Biochemist: The target is a nucleotidyltransferase domain-containing protein from Thermodesulfobacteriaceae: MAGLSRRTAPEGPGGGPRYLRALGLRNYQAILFGSFARGDFGETSDVDLLIISEELPRDLRERMEVLSRARLVAPRVEPVGWRPEEWEARKERGDPFIKILEEEGIPLS

The starting minibinder has 77 residues: NEFKEAYKLAKELLDLVNSNEVADEEDRLEISSLYDYARYLAQKAKPKSKKDRKIAKALVEKIKKAAKKFIEKLENQ

Backbone model:
């Protein structure tokens, strides 16, 4: 059984747990998506991680700064950060990204 | 590829929106939605089918429409 890494389920690969610790939020949901969630990742794949939290700034510039700072310890993580009301608003609008997350997303928290 | 084109346009629009205080919550939600989806598609795979190319074209058109709307808002501030 040589070949793909013997990495375990999503909580290990690419530094997702390390990213979340560095992010430092007290209350959040984290959802793995993309190639790691589907199991078709390679050595160079980014870890796509959705973070949902009331603690994320409403201002998008500030939010991107907060999310980017935690990448310093886990640079292969590609975060997407939403506040909880944004999840609901997107779902009500039929945002196709919501359907993808509901179909392939893997909760990490 | 066409998904990467859509992503590039969405990123430019997001940067524009983030730089301007005239943006309201609806503007930010619309544009961040387009950006997140375009980014996802661009990282997932190249468009290979006619269906994929239709998706990419539709996304580019939505981004251009959102950009036109926001630029008009900037011009009227």
């Amino acid at each position: 059984m040589a070949g793909l890494s013997r990495r375990t389920a999503p909580e290990g690969p690419g530094g997702g747990p390390r990213y979340l610790r560095a992010l430092g939020l007290r209350n959040y949901q984290a959802i793995l998506f993309g190639s790691f969630a589907r199991g078709d990742f390679g050595e160079t794949s980014d870890v796509d991680l959705l973070i949902i939290s009331e603690e994320l700034p409403r201002d998008l510039r500030e939010r991107m700064e907060v999310l980017s700072r935690a990448r310093l310890v886990a640079p292969r993580v590609e975060p997407v950060g939403w506040r909880p009301e944004e999840w609901e608003a997107r779902k009500e609008r039929g945002d196709p990204f919501i359907k993808i997350l509901e179909e392939e997303g893997i909760p990490l928290s | 590829n066409e998904f990467k084109e859509a992503y590039k346009l969405a990123k430019e629009l997001l940067d524009l929106v983030n730089s301007n205080e005239v943006a309201d919550e609806e503007d930010r939600l619309e544009i961040s939605s387009l950006y997140d989806y375009a980014r996802y598609l661009a990282q997932k795979a190249k468009p290979k089918s006619k269906k994929d190319r239709k998706i990419a074209k539709a996304l580019v058109e939505k981004i251009k429409k959102a950009a036109k709307k926001f630029i008009e808002k900037l011009e009227n501030q």

Where do they meet?

Structural biologist: The binder's second helix crosses a hydrophobic target patch of Phe33, Pro96, Phe97 and Ile100, bordered by charged residues. Its first helix reaches target Arg61. All structures and binding outcomes here are computed, not measured. Each step starts from the best design so far, the template.

Biochemist: How does p.Asn18Leu rank against the starting design?

Structural biologist: Asn18, in the binder's first helix, makes a backbone hydrogen bond to target Arg61. The variant ranks higher in predicted binding and becomes the template. Leucine keeps that bond and rests against target Leu60. This hydrophobic contact probably outweighs two losses: binder Leu29's contact with target Arg90, and binder Ser33's bond to target Asp95.

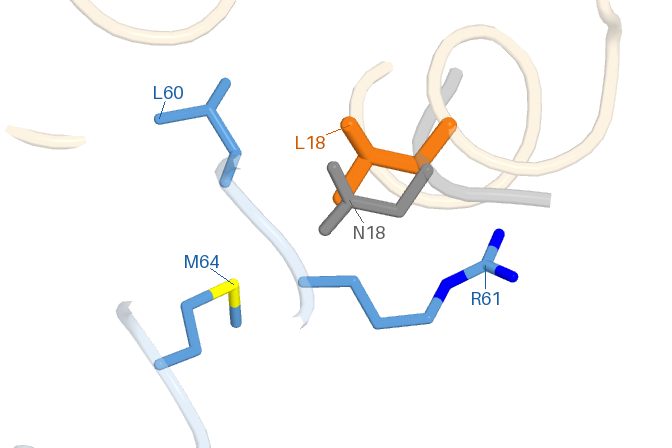
The p.Asn18Leu replacement, old side chain gray and new orange, with target Leu60, Arg61 and Met64 in blue. Throughout, dashed lines are the polar contacts of just the one model drawn; the discussion ignores those that don't recur across predictions.

Biochemist: How do p.Arg28Glu and p.Gln43Lys alter recognition?

Structural biologist: On the binder's second helix, Arg28 grazes target Leu60 and Gln43 lies against target Glu78. Predicted recognition improves greatly, and both carry forward. Glu28 remains peripheral, while Lys43 forms salt bridges with target Asp46, Asp48 and Glu78. Binder Tyr40 and Lys44 gain contact with target Glu104 and Arg38, respectively. Matching the acidic cluster with a positive charge likely helps, though neither replacement is isolated.

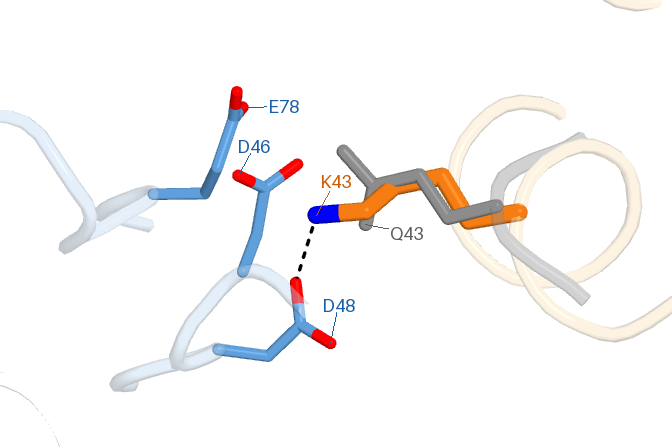
The p.Gln43Lys replacement with target Asp46, Asp48 and Glu78.

Biochemist: In which direction does p.Ser19Gln push binding?

Structural biologist: Binder Ser19, in the first helix, just brushes target Arg61. Predicted binding stays about level, so the template stands. Glutamine is equally marginal, and binder Leu18's added contact with Arg61 apparently contributes little.

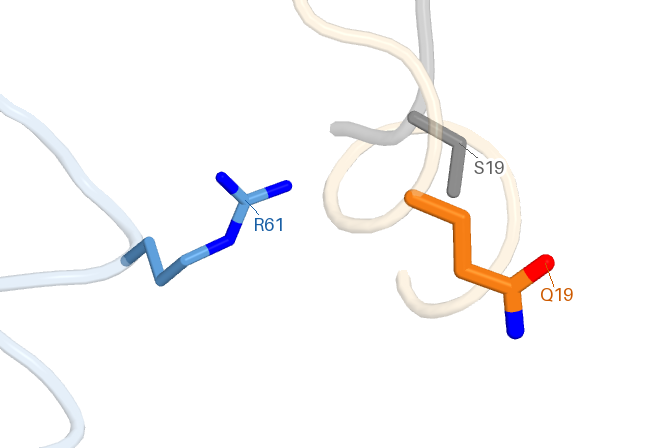
The p.Ser19Gln replacement with target Arg61.

Biochemist: Do p.Arg39Leu and p.Lys44Thr enhance binding?

Structural biologist: In the second helix, binder Arg39 hydrogen-bonds to target Pro79's backbone, and Lys44 lies against target Arg38 despite their like charges. No, predicted binding drops sharply. Leu39 finds no steady partner and Thr44 hardly reaches Arg38. Binder Lys43 also loses its bridge to target Glu78, and Tyr40 its packing against target Glu104, suggesting that the disturbance spreads to neighbours.

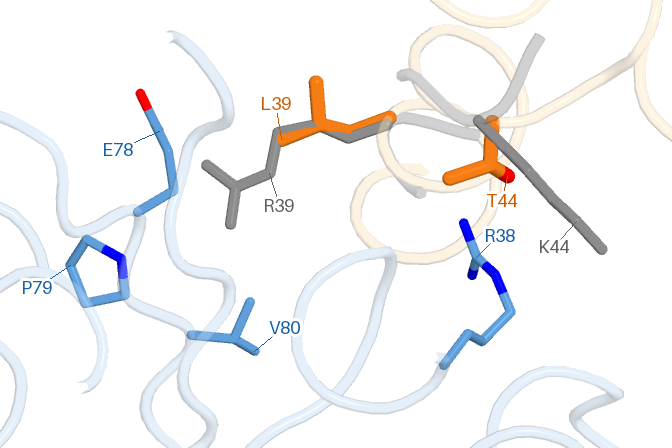
The p.Arg39Leu and p.Lys44Thr replacements with target Arg38, Glu78, Pro79 and Val80.

Biochemist: How does p.Glu28Asn with p.Tyr40Ile compare with the template in affinity?

Structural biologist: Binder Glu28 grazes target Leu60. Tyr40, on the same helix, contacts target Phe33, Phe97, Ile100 and Glu104, and hydrogen-bonds to Arg38 and Glu104. Predicted affinity falls far short. Asn28 settles against Leu60, but Ile40 keeps only Phe33 and Phe97, and binder Tyr37, Arg39 and Lys44 lose contacts too. Losing tyrosine's reach and hydroxyl is a plausible cause, though the replacements come together.

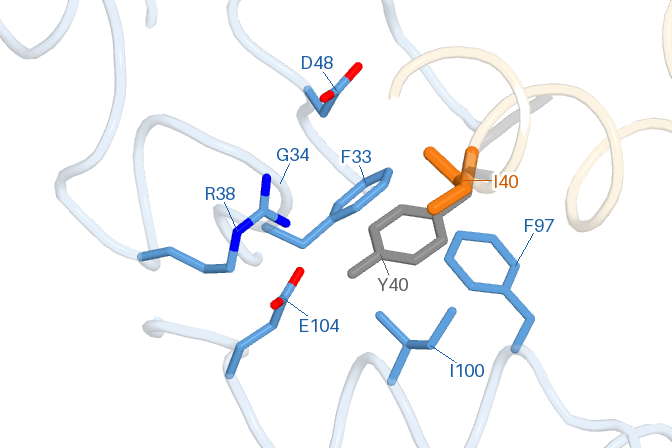
The p.Tyr40Ile replacement with target Phe33, Arg38, Phe97, Ile100 and Glu104.

Biochemist: Where does the combination of p.Leu18Gln, p.Asp36Thr, p.Lys43His and p.Lys44Asp rank?

Structural biologist: Binder Asp36, in the second helix, hydrogen-bonds to target Trp82, pairs with Arg90 and touches Phe97. Binder Leu18 meets target Leu60 and Arg61, while the lysines meet the acidic cluster and target Arg38. The prediction puts it far below the template. No reliable bound arrangement emerges, so I can only infer that too many hydrophobic and charged interactions go at once.

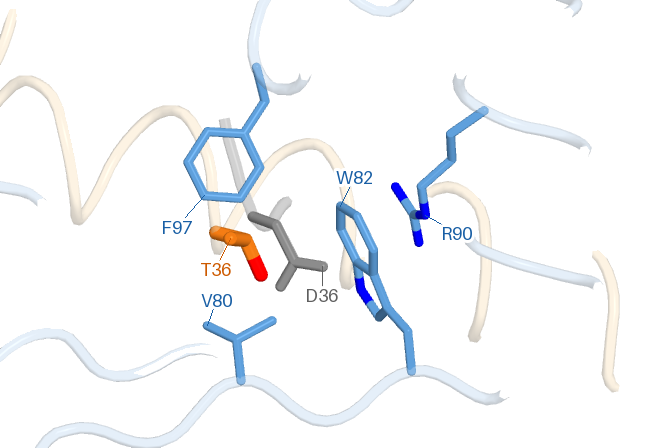
The p.Asp36Thr replacement with target Val80, Trp82, Arg90 and Phe97.

Biochemist: What does p.Glu30Gln do to recognition?

Structural biologist: Binder Glu30, in the second helix, forms a salt bridge with target Arg93. Predicted recognition is essentially unchanged, and the template stays. Glutamine only skims Arg93, suggesting the bridge adds little, as is common when water competes for charged groups.

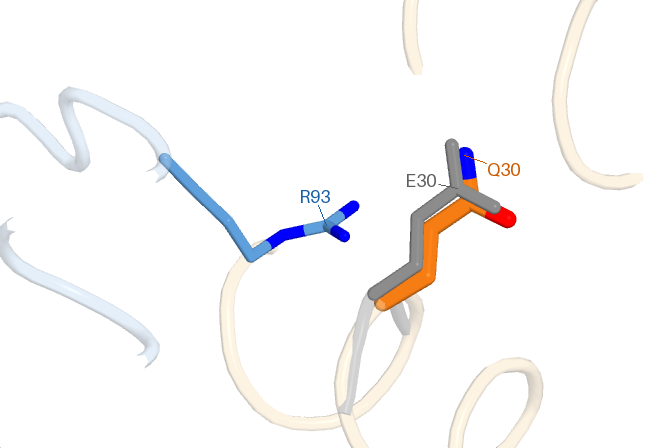
The p.Glu30Gln replacement with target Arg93.

Biochemist: Which way do p.Leu18Ile and p.Arg39His move binding?

Structural biologist: Binder Leu18 meets target Leu60 and Arg61, and Arg39 bonds to target Pro79. Modelled binding hardly moves, so neither is kept. Ile18 nestles against Leu60 and Arg61 and retains the backbone bond, while His39 merely brushes target Glu78. The Pro79 bond seems dispensable, unless isoleucine compensates.

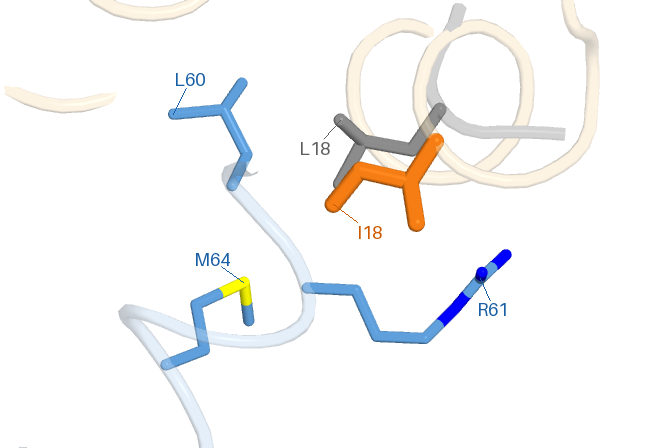
The p.Leu18Ile replacement with target Leu60, Arg61 and Met64.

Biochemist: Is binding enhanced by p.Glu26Asp, p.Ser32Thr, p.Ala45Gly and p.Ala67Ser?

Structural biologist: In the second helix, binder Glu26 pairs with target Arg93, and Ser32 hydrogen-bonds to target Arg90. Binder Ala45, in a loop, and Ala67, in the third helix, have no steady target contact. Yes, predicted binding improves, making this the template. Thr32 keeps the bond and adds contact with target Leu60, while binder Leu18 gains target Met64. Asp26 hardly reaches Arg93, and Gly45 and Ser67 stay uninvolved. Threonine's extra methyl may help, but the credit belongs to the set.

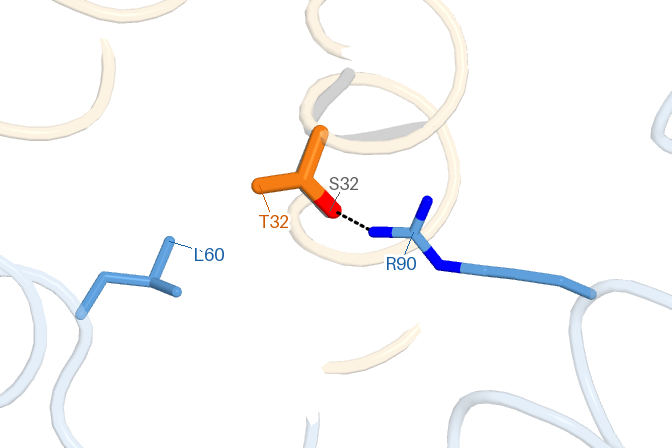
The p.Ser32Thr replacement with target Leu60 and Arg90.

Biochemist: How does p.Leu29Val compare in affinity?

Structural biologist: Binder Leu29, in the second helix, sits against target Glu86, Ala89, Arg90 and Arg93. The variant's predicted affinity falls short of the template's. Valine only grazes Ala89, Arg90 and Arg93. It is probably too short, and its branching also suits helices less well.

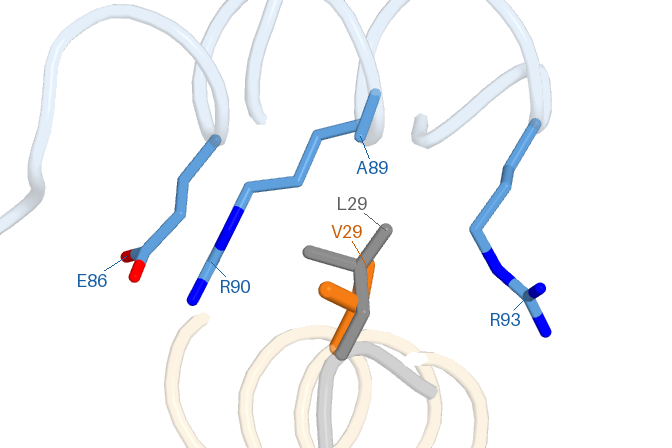
The p.Leu29Val replacement with target Glu86, Ala89, Arg90 and Arg93.

Biochemist: How should p.Glu30Val be ranked?

Structural biologist: In this template, binder Glu30 only skims target Arg93. Predicted binding is about level, and glutamate stays. Valine also skims Arg93, while binder Asp26 gains a salt bridge to it. Position 30 appears tolerant.

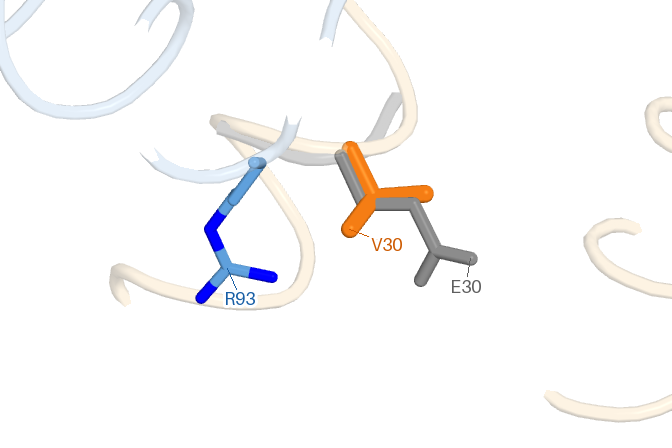
The p.Glu30Val replacement with target Arg93.

Biochemist: How does recognition respond to p.Glu28Arg with p.Leu29Tyr?

Structural biologist: Binder Glu28 now rests on target Leu60, and Leu29 spans the target helix from Glu86 to Arg93. Predicted recognition worsens greatly. Arg28 retains Leu60, while Tyr29 contacts only Arg90 and Arg93. The ring may fit poorly, and added positive charge may be unwelcome near the target's arginines; these effects cannot be separated here.

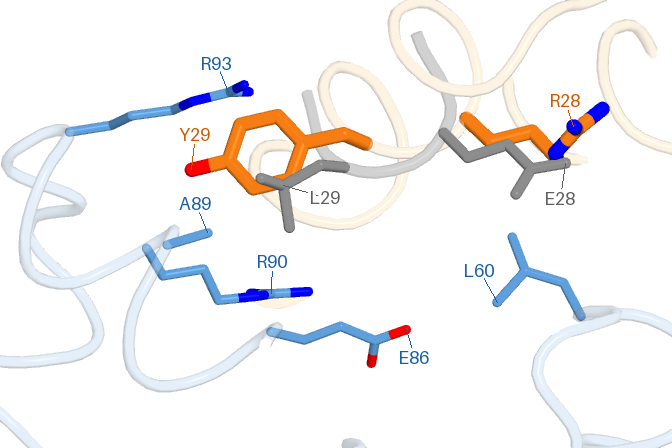
The p.Leu29Tyr and p.Glu28Arg replacements with target Leu60, Glu86, Ala89, Arg90 and Arg93.

Biochemist: Where do p.Asp26Thr, p.Glu30Arg, p.Tyr37Ala and p.Arg39Ala push binding?

Structural biologist: Along the binder's second helix, Asp26 and Glu30 brush target Arg93, Tyr37 covers target Pro96, Phe97 and Ile100, and Arg39 engages target Glu78 and Pro79. Predicted binding goes steeply downward. The binder cannot be placed reliably, so its new contacts are unknown. Stripping a ring from the hydrophobic patch may contribute.

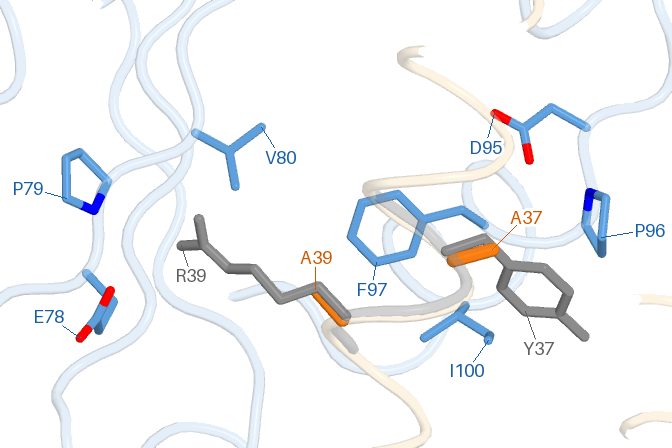
The p.Tyr37Ala and p.Arg39Ala replacements, laid onto the template's pose, with target Glu78, Pro79, Pro96, Phe97 and Ile100.

Biochemist: Does p.Glu25Asn enhance binding?

Structural biologist: Binder Glu25, early in the second helix, just reaches target Arg58. No, predicted binding is practically unaltered, and the template stands. Asparagine has no steady partner, and binder Leu29 loses target Glu86, so both contacts seem minor.

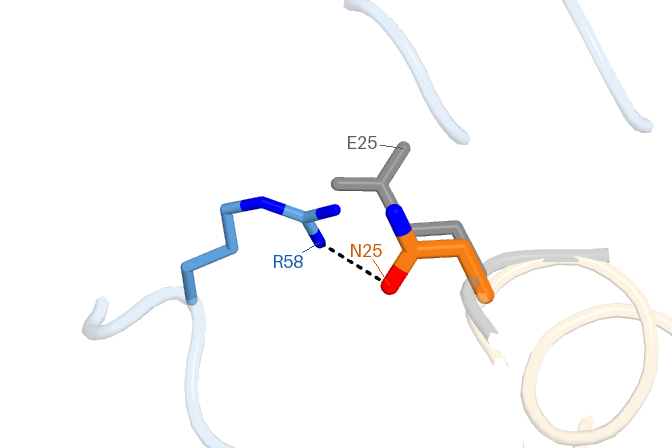
The p.Glu25Asn replacement with target Arg58.

Biochemist: How does affinity compare after p.Leu18His, p.Ser33Tyr, p.Tyr37Lys and p.Tyr40Phe?

Structural biologist: Binder Leu18 contacts target Leu60, Arg61 and Met64, Ser33 grazes target Arg90 and Asp95, and both tyrosines cover the hydrophobic patch. Expected affinity falls far short of the template's. Without a trustworthy placement, contacts cannot explain this. Putting charge on the patch and removing Tyr40's hydroxyl are among the possible causes.

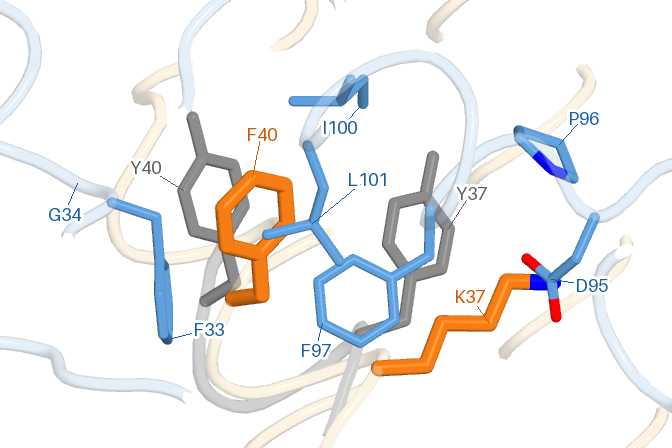
The p.Tyr40Phe and p.Tyr37Lys replacements with target Phe33, Pro96, Phe97 and Ile100.

Biochemist: How do p.Leu29Ala, p.Arg39Gln, p.Lys43Gly and p.Lys44Ser rank together?

Structural biologist: Binder Leu29 lies along the target helix around Arg90. Binder Arg39 engages target Glu78 and Pro79, Lys43 bridges target Asp46 and Asp48, and Lys44 meets target Arg38. Predicted binding ranks far below the template. Ala29 loses steady contact and Ser44 scarcely reaches Arg38. Gln39 hydrogen-bonds to Asp48 and Glu78's backbone, Gly43's backbone bonds to Arg38, and binder Tyr40 gains target Gly34. These apparently cannot offset the lost packing and salt bridges, especially as binder Leu18 loses target Met64 and Thr32 its bond to target Arg90.

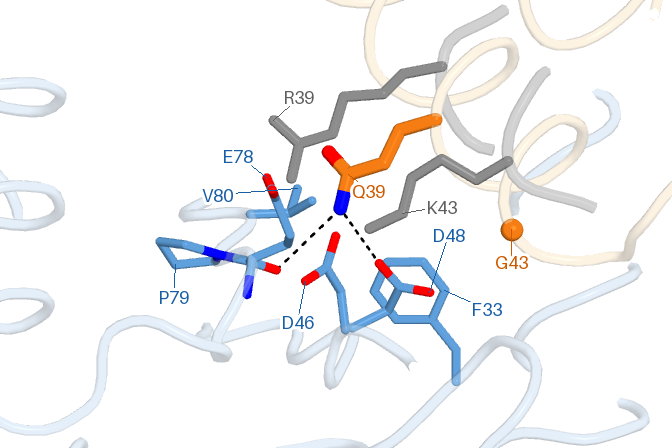
The p.Arg39Gln and p.Lys43Gly replacements with target Asp46, Asp48, Glu78 and Pro79.

Biochemist: Which design is best overall?

Structural biologist: The template carrying p.Asn18Leu, p.Glu26Asp, p.Arg28Glu, p.Ser32Thr, p.Gln43Lys, p.Ala45Gly and p.Ala67Ser. Its interface is confidently modelled, and it is predicted to bind far better than the start. Its sequence is: NEFKEAYKLAKELLDLVLSNEVADEDDELEITSLYDYARYLAKKGKPKSKKDRKIAKALVEKIKKASKKFIEKLENQ

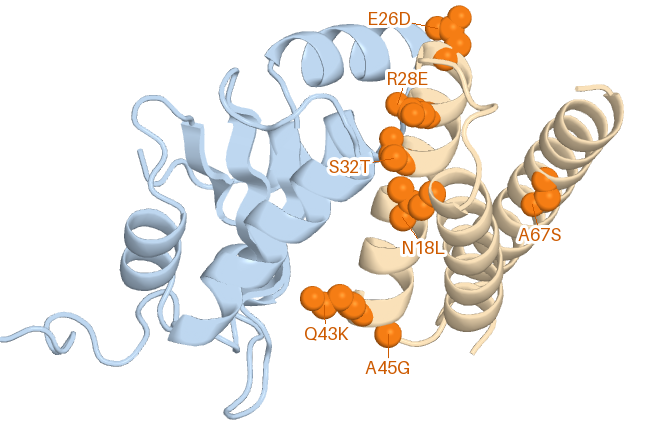
The whole final complex, target pale blue and binder pale orange, with side chains that differ from the start as orange spheres.

Biochemist: What does this target want from a binder?

Structural biologist: The predictions favor leucine, or perhaps isoleucine, at binder position 18 against target Leu60, and leucine at 29 against the target helix around Arg90. Single replacements support both leucines.

The rest is inferred from contacts and combined replacements. The favored binder has Tyr37 and Tyr40 over the hydrophobic patch, Asp36 bonding to target Trp82 and Arg90, and Thr32 between target Leu60 and Arg90. Its Lys43 faces the target's acidic cluster, supported by Arg39 and Lys44. Binder positions 19, 25 and 30 look tolerant. The predictions argue against shortening Leu29 and, less directly, against putting a bulky ring there, replacing either interface tyrosine, or removing several positive charges from positions 39, 43 and 44 together.